# An Arginine Among Greasy Neighbours: Designing a Binder for a MarR-Family Regulator

## The target and the starting design

Picture a helix surface that is mostly greasy, with isoleucine, tyrosine, alanine and leucine side by side, and in the middle of it an arginine. That positive charge is the most distinctive feature of our site. A binder has to satisfy the arginine and cover its oily neighbours at the same time.

The target was a DNA-binding transcriptional regulator of the MarR family, from Pseudomonadota. The binder was a small helical protein. All the structures here were computed, and every effect on binding that I describe was likewise a model's prediction, not a laboratory result.

Target sequence: MVFHSSKLEKYSPSSQFFDINEFPFYWIARVNALYSQEMEKTLKPLGMDIARWRVAVLLSLYGTLSISDIAEHAIGKLPTMTKIVYRMRDAGLVEVNASETDGRVTVVSLTDEGHDKVKMVLKTTEKKVFAKAFKGFTEPQIKKSTELLRRYFINMSAE

Starting binder sequence: SEGEALVRKIESLAETARKALKKIIDEGKHLKYAEPAALILKDFEYLLKTYKPDVDAGIADDAEFENVQGYVNMQAGFLIIILVKTN

The two are predicted to dock like this:
């Protein structure tokens, strides 16, 4: 049992006043689930899945990344990211090379085909996922919600 | 297999969620938890529709397993809260 002297008691799962409907992490979980479902439905006909898409987007933004950098940015486990990367290479979407600074480090970048795939997926997901998700929002609302979600991430990432 | 064990866990959680929802509706108590329970049940039913076939066909890979496991663990946590609050 946790004692609170403030209005925040309904946001504590241990409190008798807890209200799951007002709990940000419940709604974050719900939104992530729906986002994943809609993305999977959109990606599958394009020959893609969420795991490979996350890798492709990161490489599109950063150019070249080590597999460990990919795992960190994608919030994934290194062995899993390694398997995904090599499957993407076998499919012609990425190139895999030894790092010039440390030959034991593997670096990854998109091929031309990989860049073309990202471009196509971005167009499709914009129409089928993001336009739907943002319906009725103002730009200030999107900016504020992004700021608040980022603050949770920063607070929970503190060492 | 790990995938088969995860499917059995999802099936058990779906049944638990279904019973919790039925209890809330039948007793007419703790009604604010009815919708959350129903949505969590729908989540588990979706995974049984989409993940179980991949496991049964032997094509579920480690990336899919890890994503589903994380999702299941998160929703199971909220189901436990609902069970405690509606007991």

The arginine is the target's Arg30. In the starting design, binder residues Leu39 and Asp43 met it, one by packing and the other by a salt bridge. Nearby, the binder's Phe78 sat among target aromatics, and its Asp61, Asp62 and Glu66 faced a target edge rich in lysine and arginine.

## The aromatic patch and Arg30

Round one carried two mutations on the binder's third helix. Asn67 to Asp changed a residue that only grazed the target's Arg54. Phe78 to Ile replaced a ring lying against target Ile20, Phe23, Phe25, Tyr26 and Ala29. The pair was predicted to bind more tightly, and both mutations entered the parent sequence. Asp67 now formed a salt bridge with Arg54, while Ile78 kept only Tyr26 and Ala29. The new charge pair may have helped, but the two changes were never separated.

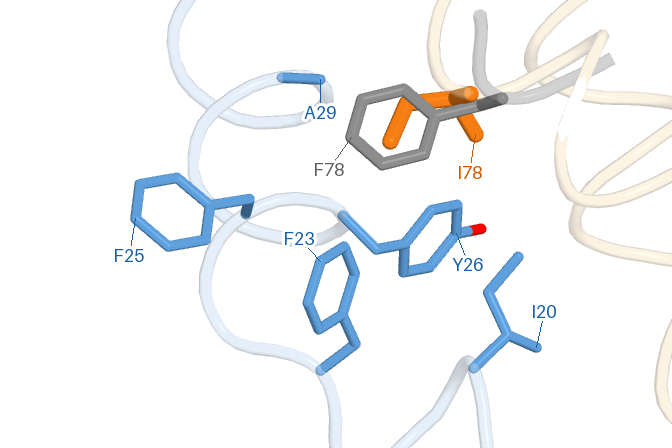
Binder mutation Phe78 to Ile, old side chain in gray and new one in orange, with target residues Ile20, Phe23, Phe25, Tyr26 and Ala29 in blue. These views use one predicted model apiece and draw its polar contacts as dashes; only those that persist from model to model count as bonds in the text.

Round two moved to the binder's second helix and Arg30 itself. Leu39 to Phe altered a residue packed against Arg30, and Asp43 to Val removed a salt bridge to that same arginine. The predicted effect was positive, so both mutations were kept. Phe39 covered Arg30, Ala33 and Leu34, Val43 lightly brushed Ala33 and Gln37, and the binder's Glu35 picked up a salt bridge with Arg30. Probably the larger aromatic surface helped while Glu35 supplied the missing charge, though the credit stays shared.

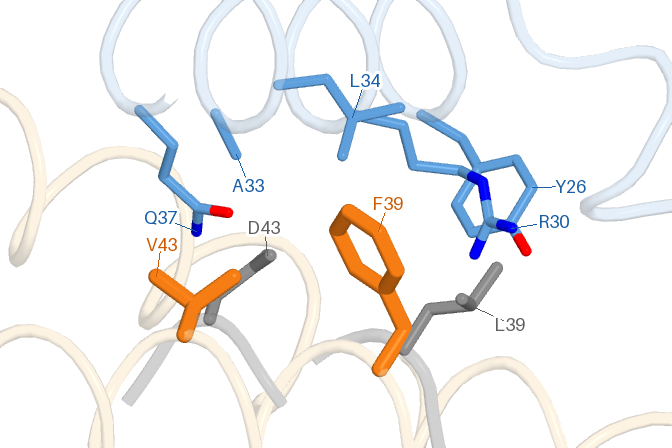
Binder mutations Leu39 to Phe and Asp43 to Val, beside target residues Tyr26, Arg30, Ala33, Leu34 and Gln37.

Round three tested Glu35 to Tyr, at the new salt bridge with Arg30, together with Met74 to Thr, where the methionine lay against target Ala29 and Asn32. This version was expected to be a much weaker binder, and the parent sequence stood. Tyr35 still packed and hydrogen-bonded with Arg30, but Thr74 reached only Ala29. A lost negative charge and a shorter side chain could each have contributed; the round can't divide the blame.

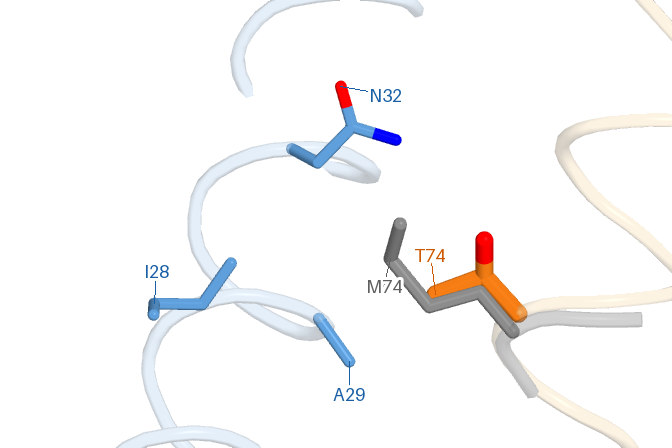
Binder mutation Met74 to Thr, with target residues Ile28, Ala29 and Asn32.

Round four trimmed two isoleucines to valine: Ile78, which touched Tyr26, and Ile81, which touched Pro13, Phe18 and Phe23 of the target. By the score the predicted binding was inferior, and neither mutation was adopted. Val78 held on to Tyr26, but Val81 lost Phe23, even as the binder's Ile82 gained Ile20. The smaller side chains probably filled the greasy patch less well.

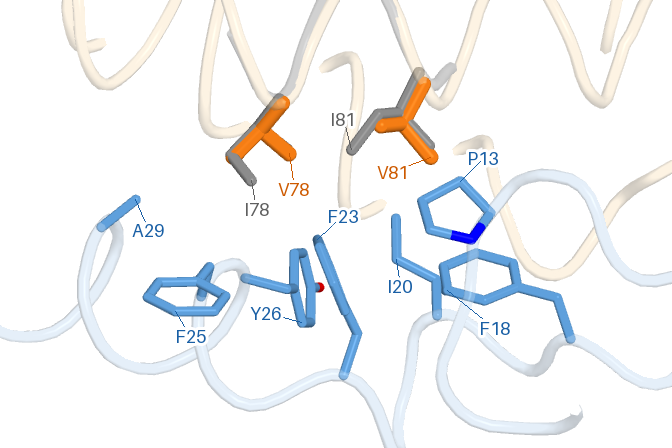
Binder mutations Ile78 to Val and Ile81 to Val, near target residues Pro13, Phe18, Ile20, Phe23, Phe25, Tyr26 and Ala29.

## From the lysine edge to Ile20 and back

In round five, a single mutation turned Glu66 to Lys. The glutamate had packed against the target's Thr80 and hydrogen-bonded to it. The change was predicted to diminish binding severely, and it was dropped. Lys66 sat close to the target's Lys77, so repulsion between like charges is the likely reason.

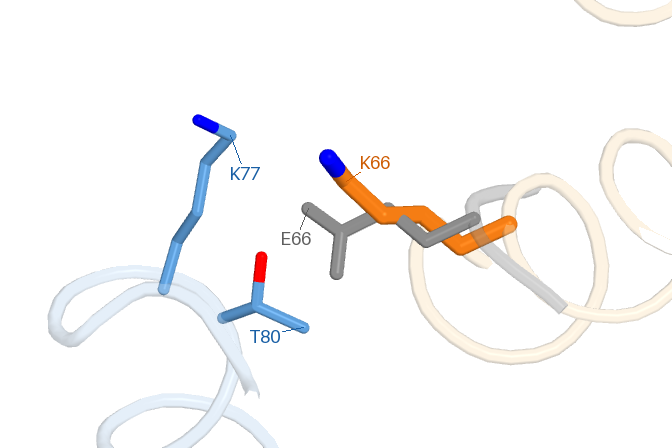
Binder mutation Glu66 to Lys, with target residues Lys77 and Thr80.

Round six changed Gln75 to Gly, removing a side chain that hydrogen-bonded to the backbone of the target's Ala29. The result was predicted to bind far more weakly, so glutamine stayed. Gly75 made no lasting contact, and Phe39 lost Leu34. Small gains appeared elsewhere, with Pro36 against Ile20 and Tyr71 hydrogen-bonding to Ser36, but they evidently didn't compensate. Glycine has no side chain to make the lost hydrogen bond.

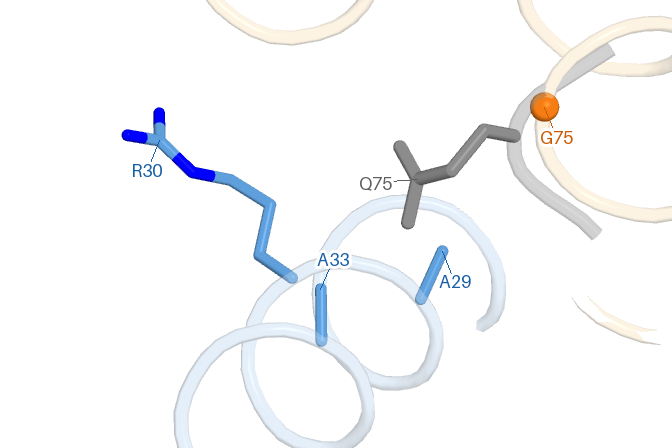
Binder mutation Gln75 to Gly, with target residues Ala29, Arg30 and Ala33.

Round seven was Tyr33 to Pro, in the second helix, where the tyrosine ring rested on the target's Ile20. The predicted effect was strongly negative, and the parent sequence was unchanged. Pro33 held no stable contact, although Ile82 moved onto Ile20. Beyond the lost ring, proline is a poor fit inside a helix, which may have disturbed the binder itself.

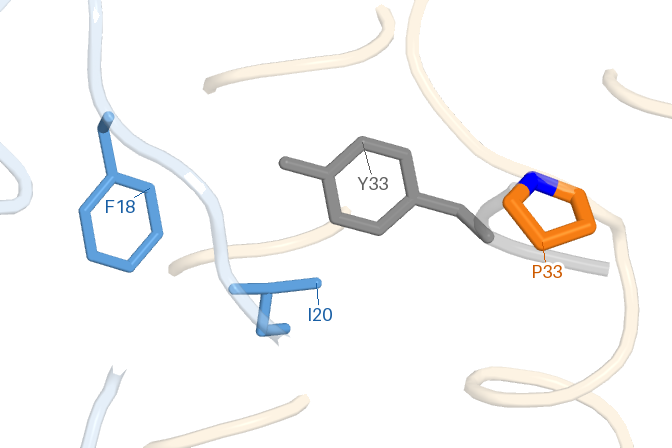
Binder mutation Tyr33 to Pro, with target residues Phe18 and Ile20.

Round eight returned to Arg30 with Phe39 to Tyr, which adds just a hydroxyl to a ring covering Arg30, Ala33 and Leu34. Small as that sounds, the mutant was expected to be a much weaker binder, and Phe39 remained. Tyr39 gained a hydrogen bond to the backbone of Arg30 but lost its packing on Ala33 and Leu34. The polar hydroxyl probably suited those greasy neighbours poorly.

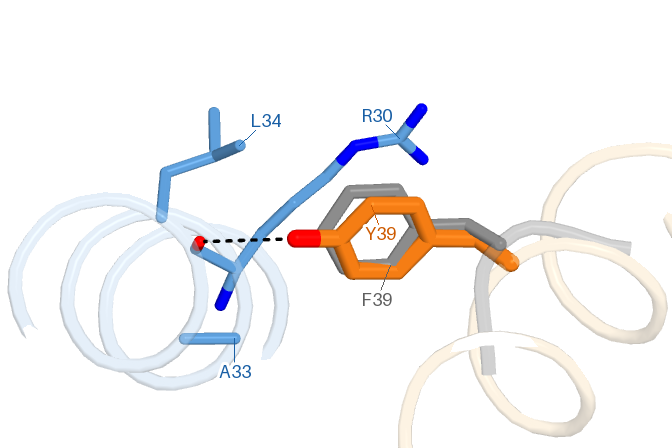
Binder mutation Phe39 to Tyr, with target residues Arg30, Ala33 and Leu34.

Round nine lengthened an acid, Asp62 to Glu, at a salt bridge with the target's Lys83. Predicted binding came out about level with the parent sequence, and the mutation wasn't carried forward. Glu62 lost Lys83 and merely skimmed Thr80. Meanwhile the binder's Glu66 exchanged its hydrogen bond to Thr80 for a salt bridge with Lys77. One charge pair may simply have stood in for another.

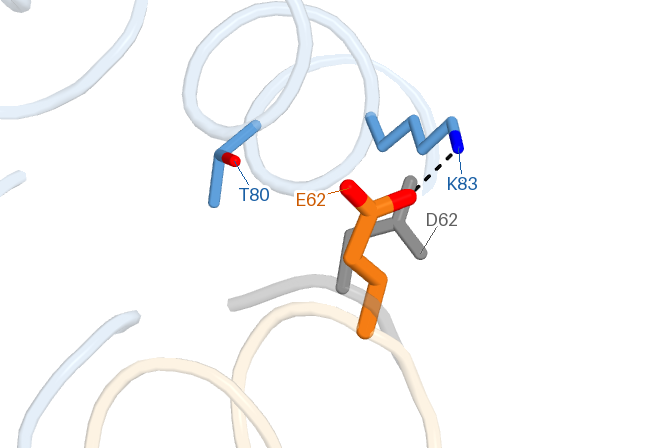
Binder mutation Asp62 to Glu, with target residues Thr80 and Lys83.

## The aromatic patch again, and its Arg30 border

Round ten paired Met74 to Phe, at Ala29 and Asn32, with Ile78 to Asp, at Tyr26. The double mutant was predicted to bind much more weakly and was set aside. The contacts explain little of this: Phe74 kept both partners, Asp78 still lay against Tyr26, and the notable loss was Ile81's touch on Phe23. A charged side chain among aromatics is a plausible culprit, but the mutations weren't tested apart.

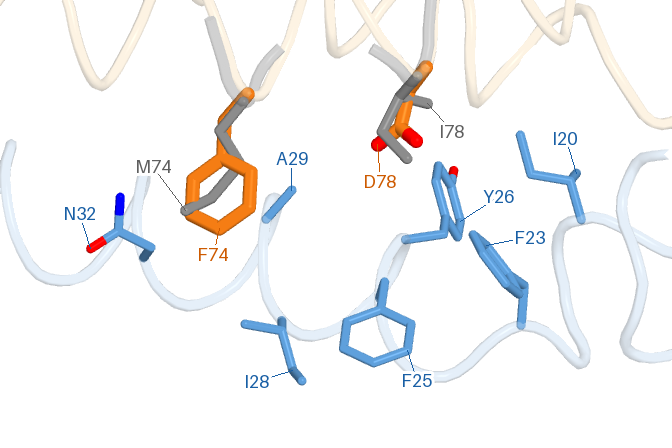
Binder mutations Ile78 to Asp and Met74 to Phe, near target residues Ile20, Phe23, Phe25, Tyr26, Ile28, Ala29 and Asn32.

Round eleven put a charge in the same region by itself: Ile81 to Glu, replacing a side chain nestled against Pro13, Phe18 and Phe23. It was far inferior by the score, and the predicted loss of binding kept Ile81 in place. The model couldn't settle on a reliable position for Glu81. An acid has little to gain from greasy partners like these.

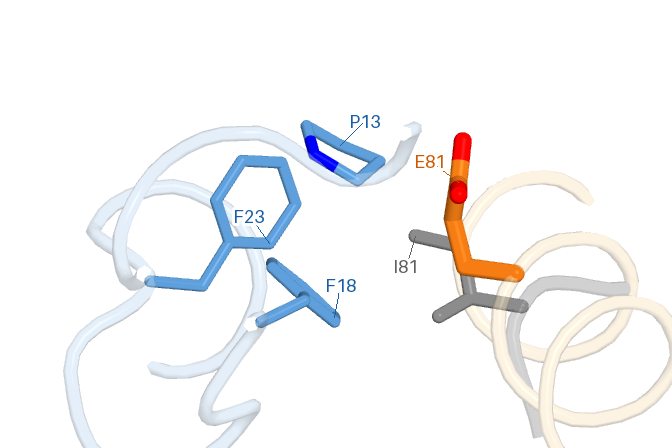
Binder mutation Ile81 to Glu, with target residues Pro13, Phe18 and Phe23.

Round twelve combined Glu35 to Leu, at the Arg30 salt bridge, with Met74 to Gln, at Ala29 and Asn32. The combination was predicted to diminish binding greatly, leaving the parent sequence as it was. Leu35 only grazed Arg30. Gln74 kept Ala29 and hydrogen-bonded to Asn32, and Pro36, Tyr71 and Ile82 each gained a contact. Losing the charge pair is the clearest debit, though the glutamine may share responsibility.

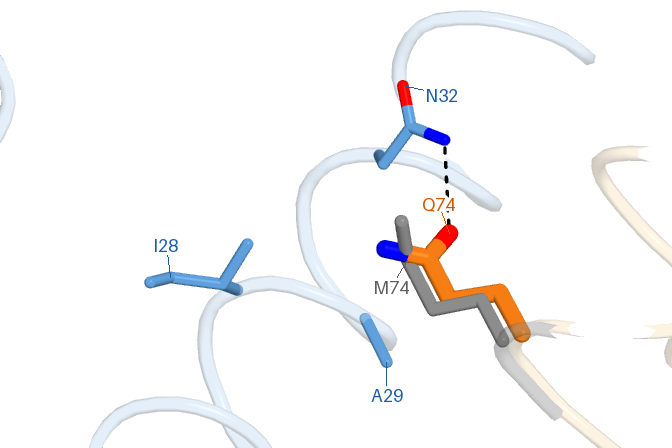
Binder mutation Met74 to Gln, with target residues Ile28, Ala29 and Asn32.

Round thirteen removed two acids: Glu35 to Arg, at Arg30, and Asp62 to Ala, at Lys83. The outcome was a weaker predicted binder, and both acids stayed. Neither new residue held a lasting contact, and fresh touches by Val43, Tyr51 and Ala63 didn't make up for it. Two salt bridges had gone, and Arg35 also brought a positive charge towards a positive partner.

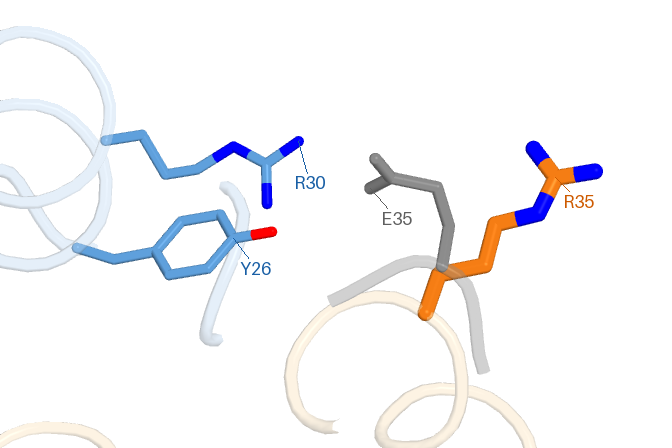
Binder mutation Glu35 to Arg, with target residues Tyr26 and Arg30.

## The lysine edge, the Pro13 loop and the helix from Ala33 to Glu40

Round fourteen shortened Glu66 to Asp, at Thr80. The predicted change was negligible, and glutamate was retained. Asp66 gave up Thr80 for a salt bridge with Lys77. Keeping the negative charge is probably why so little was lost.

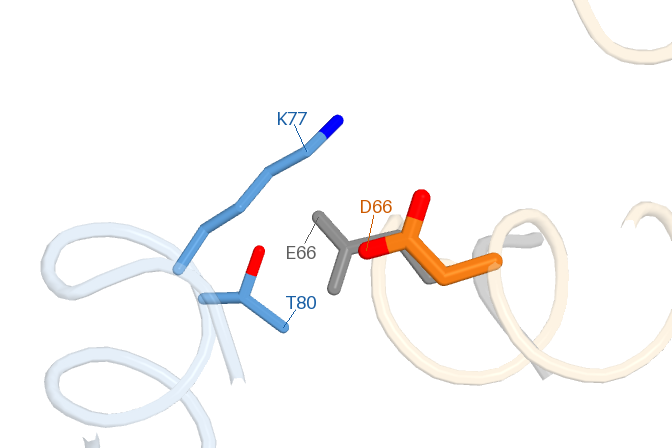
Binder mutation Glu66 to Asp, with target residues Lys77 and Thr80.

Round fifteen joined Tyr33 to Lys, at Ile20, with Lys85 to Arg, where the lysine packed against Phe18 and hydrogen-bonded to the backbone of Pro13 and Ser15. The pair was expected to be a weaker binder and wasn't adopted. Lys33 found no stable partner, and Arg85 kept Phe18 and Ser15 but lost Pro13. The missing tyrosine ring may matter more, but that is only a guess.

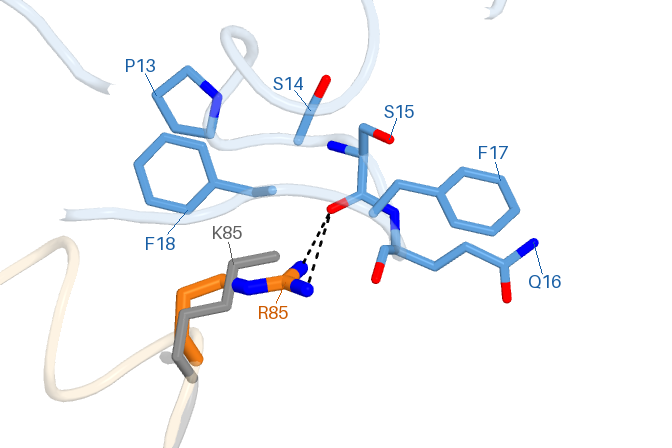
Binder mutation Lys85 to Arg, with target residues Pro13, Ser14, Ser15, Gln16, Phe17 and Phe18.

Round sixteen enlarged Val43 to Leu, where valine brushed Ala33 and Gln37. Predicted binding was weaker, so valine stayed. Leu43 actually packed more firmly against Ala33, so the contacts don't explain the result; the extra bulk may have been hard to accommodate.

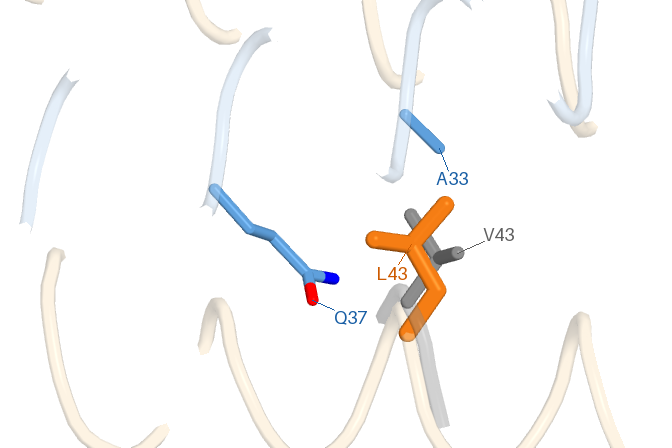
Binder mutation Val43 to Leu, with target residues Ala33 and Gln37.

Round seventeen coupled Tyr46 to Met, at Gln37, with Ile78 to Gly, at Tyr26. The predicted effect was heavily negative, and both were rejected. Met46 still covered Gln37, whereas Gly78 touched nothing lasting. The emptied spot in the greasy patch is the likelier cause, although Met46 can't be cleared.

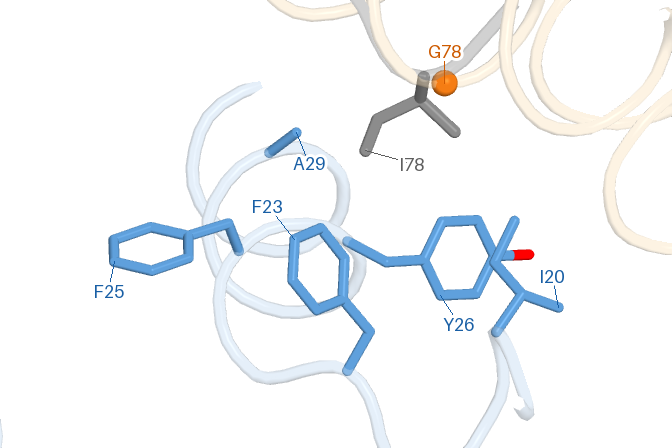
Binder mutation Ile78 to Gly, with target residues Ile20, Phe23, Phe25, Tyr26 and Ala29.

Round eighteen changed Tyr71 to Arg. The tyrosine had packed on Ala33 and Ser36 and hydrogen-bonded to Gln37 and the backbone of Ala33. This mutation was predicted to boost binding, and it joined the parent sequence. Arg71 kept Ser36 and formed a salt bridge with the target's Glu40, while Val43 settled against Ala33. Attraction between opposite charges probably outweighed the lost contacts, even with Asp67 now near Glu40 and Asp61 near Asp49, both like-charged pairs.

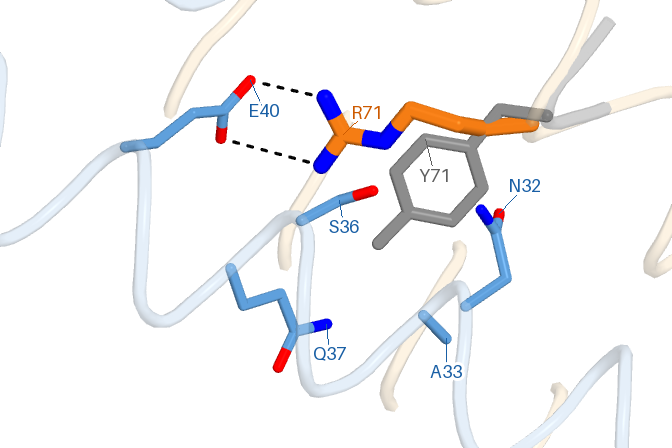
Binder mutation Tyr71 to Arg, with target residues Asn32, Ala33, Ser36, Gln37 and Glu40.

That was the overall best design, carrying Asp67, Ile78, Phe39, Val43 and Arg71, and it was predicted to bind far more tightly than the starting one.

Final binder sequence: SEGEALVRKIESLAETARKALKKIIDEGKHLKYAEPAAFILKVFEYLLKTYKPDVDAGIADDAEFEDVQGRVNMQAGILIIILVKTN

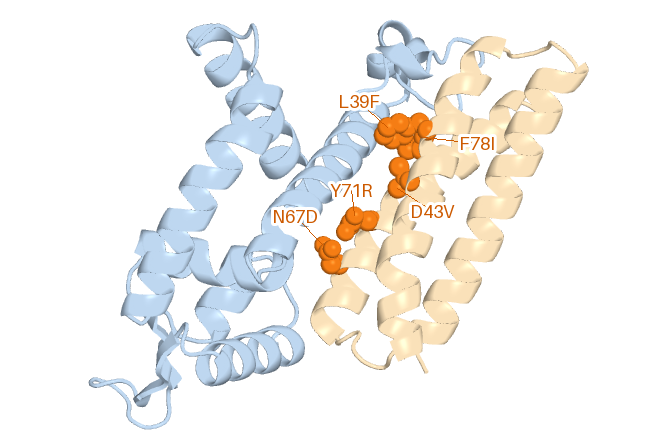
The whole final complex, target in pale blue and binder in pale orange, with the side chains that differ from the start shown as orange spheres.

## What this target wants from a binder

The predictions favor a binder that treats Arg30 as both a charge and a surface. Phenylalanine at binder position 39 covered it along with Ala33 and Leu34, and even an added hydroxyl was costly. An acid at 35 paired with it; every replacement there fared worse, though always alongside a second mutation.

Around Tyr26 and the phenylalanines, they favor medium-sized greasy side chains. Isoleucine at 81 shouldn't become an acid, and isoleucine at 78 outperformed valine, aspartate and glycine, though each of those came with a partner. Tyrosine at 33 suits Ile20, and proline should be avoided there. Methionine at 74 is best left alone, with the same caution about paired changes. Glutamine at 75 earns its place through the backbone of Ala29, and valine at 43 was preferred to leucine.

At the edges, charge is the guide. Position 66 needs an acid facing Lys77 and Thr80, of either length, and never a lysine. Position 62 tolerated either acid near Lys83. Arginine at 71 suits Glu40, and aspartate at 67 can pair with Arg54, though its own contribution wasn't isolated. In short, the predictions favor matching each charge with its opposite, keeping the middle greasy, and leaving no gaps there.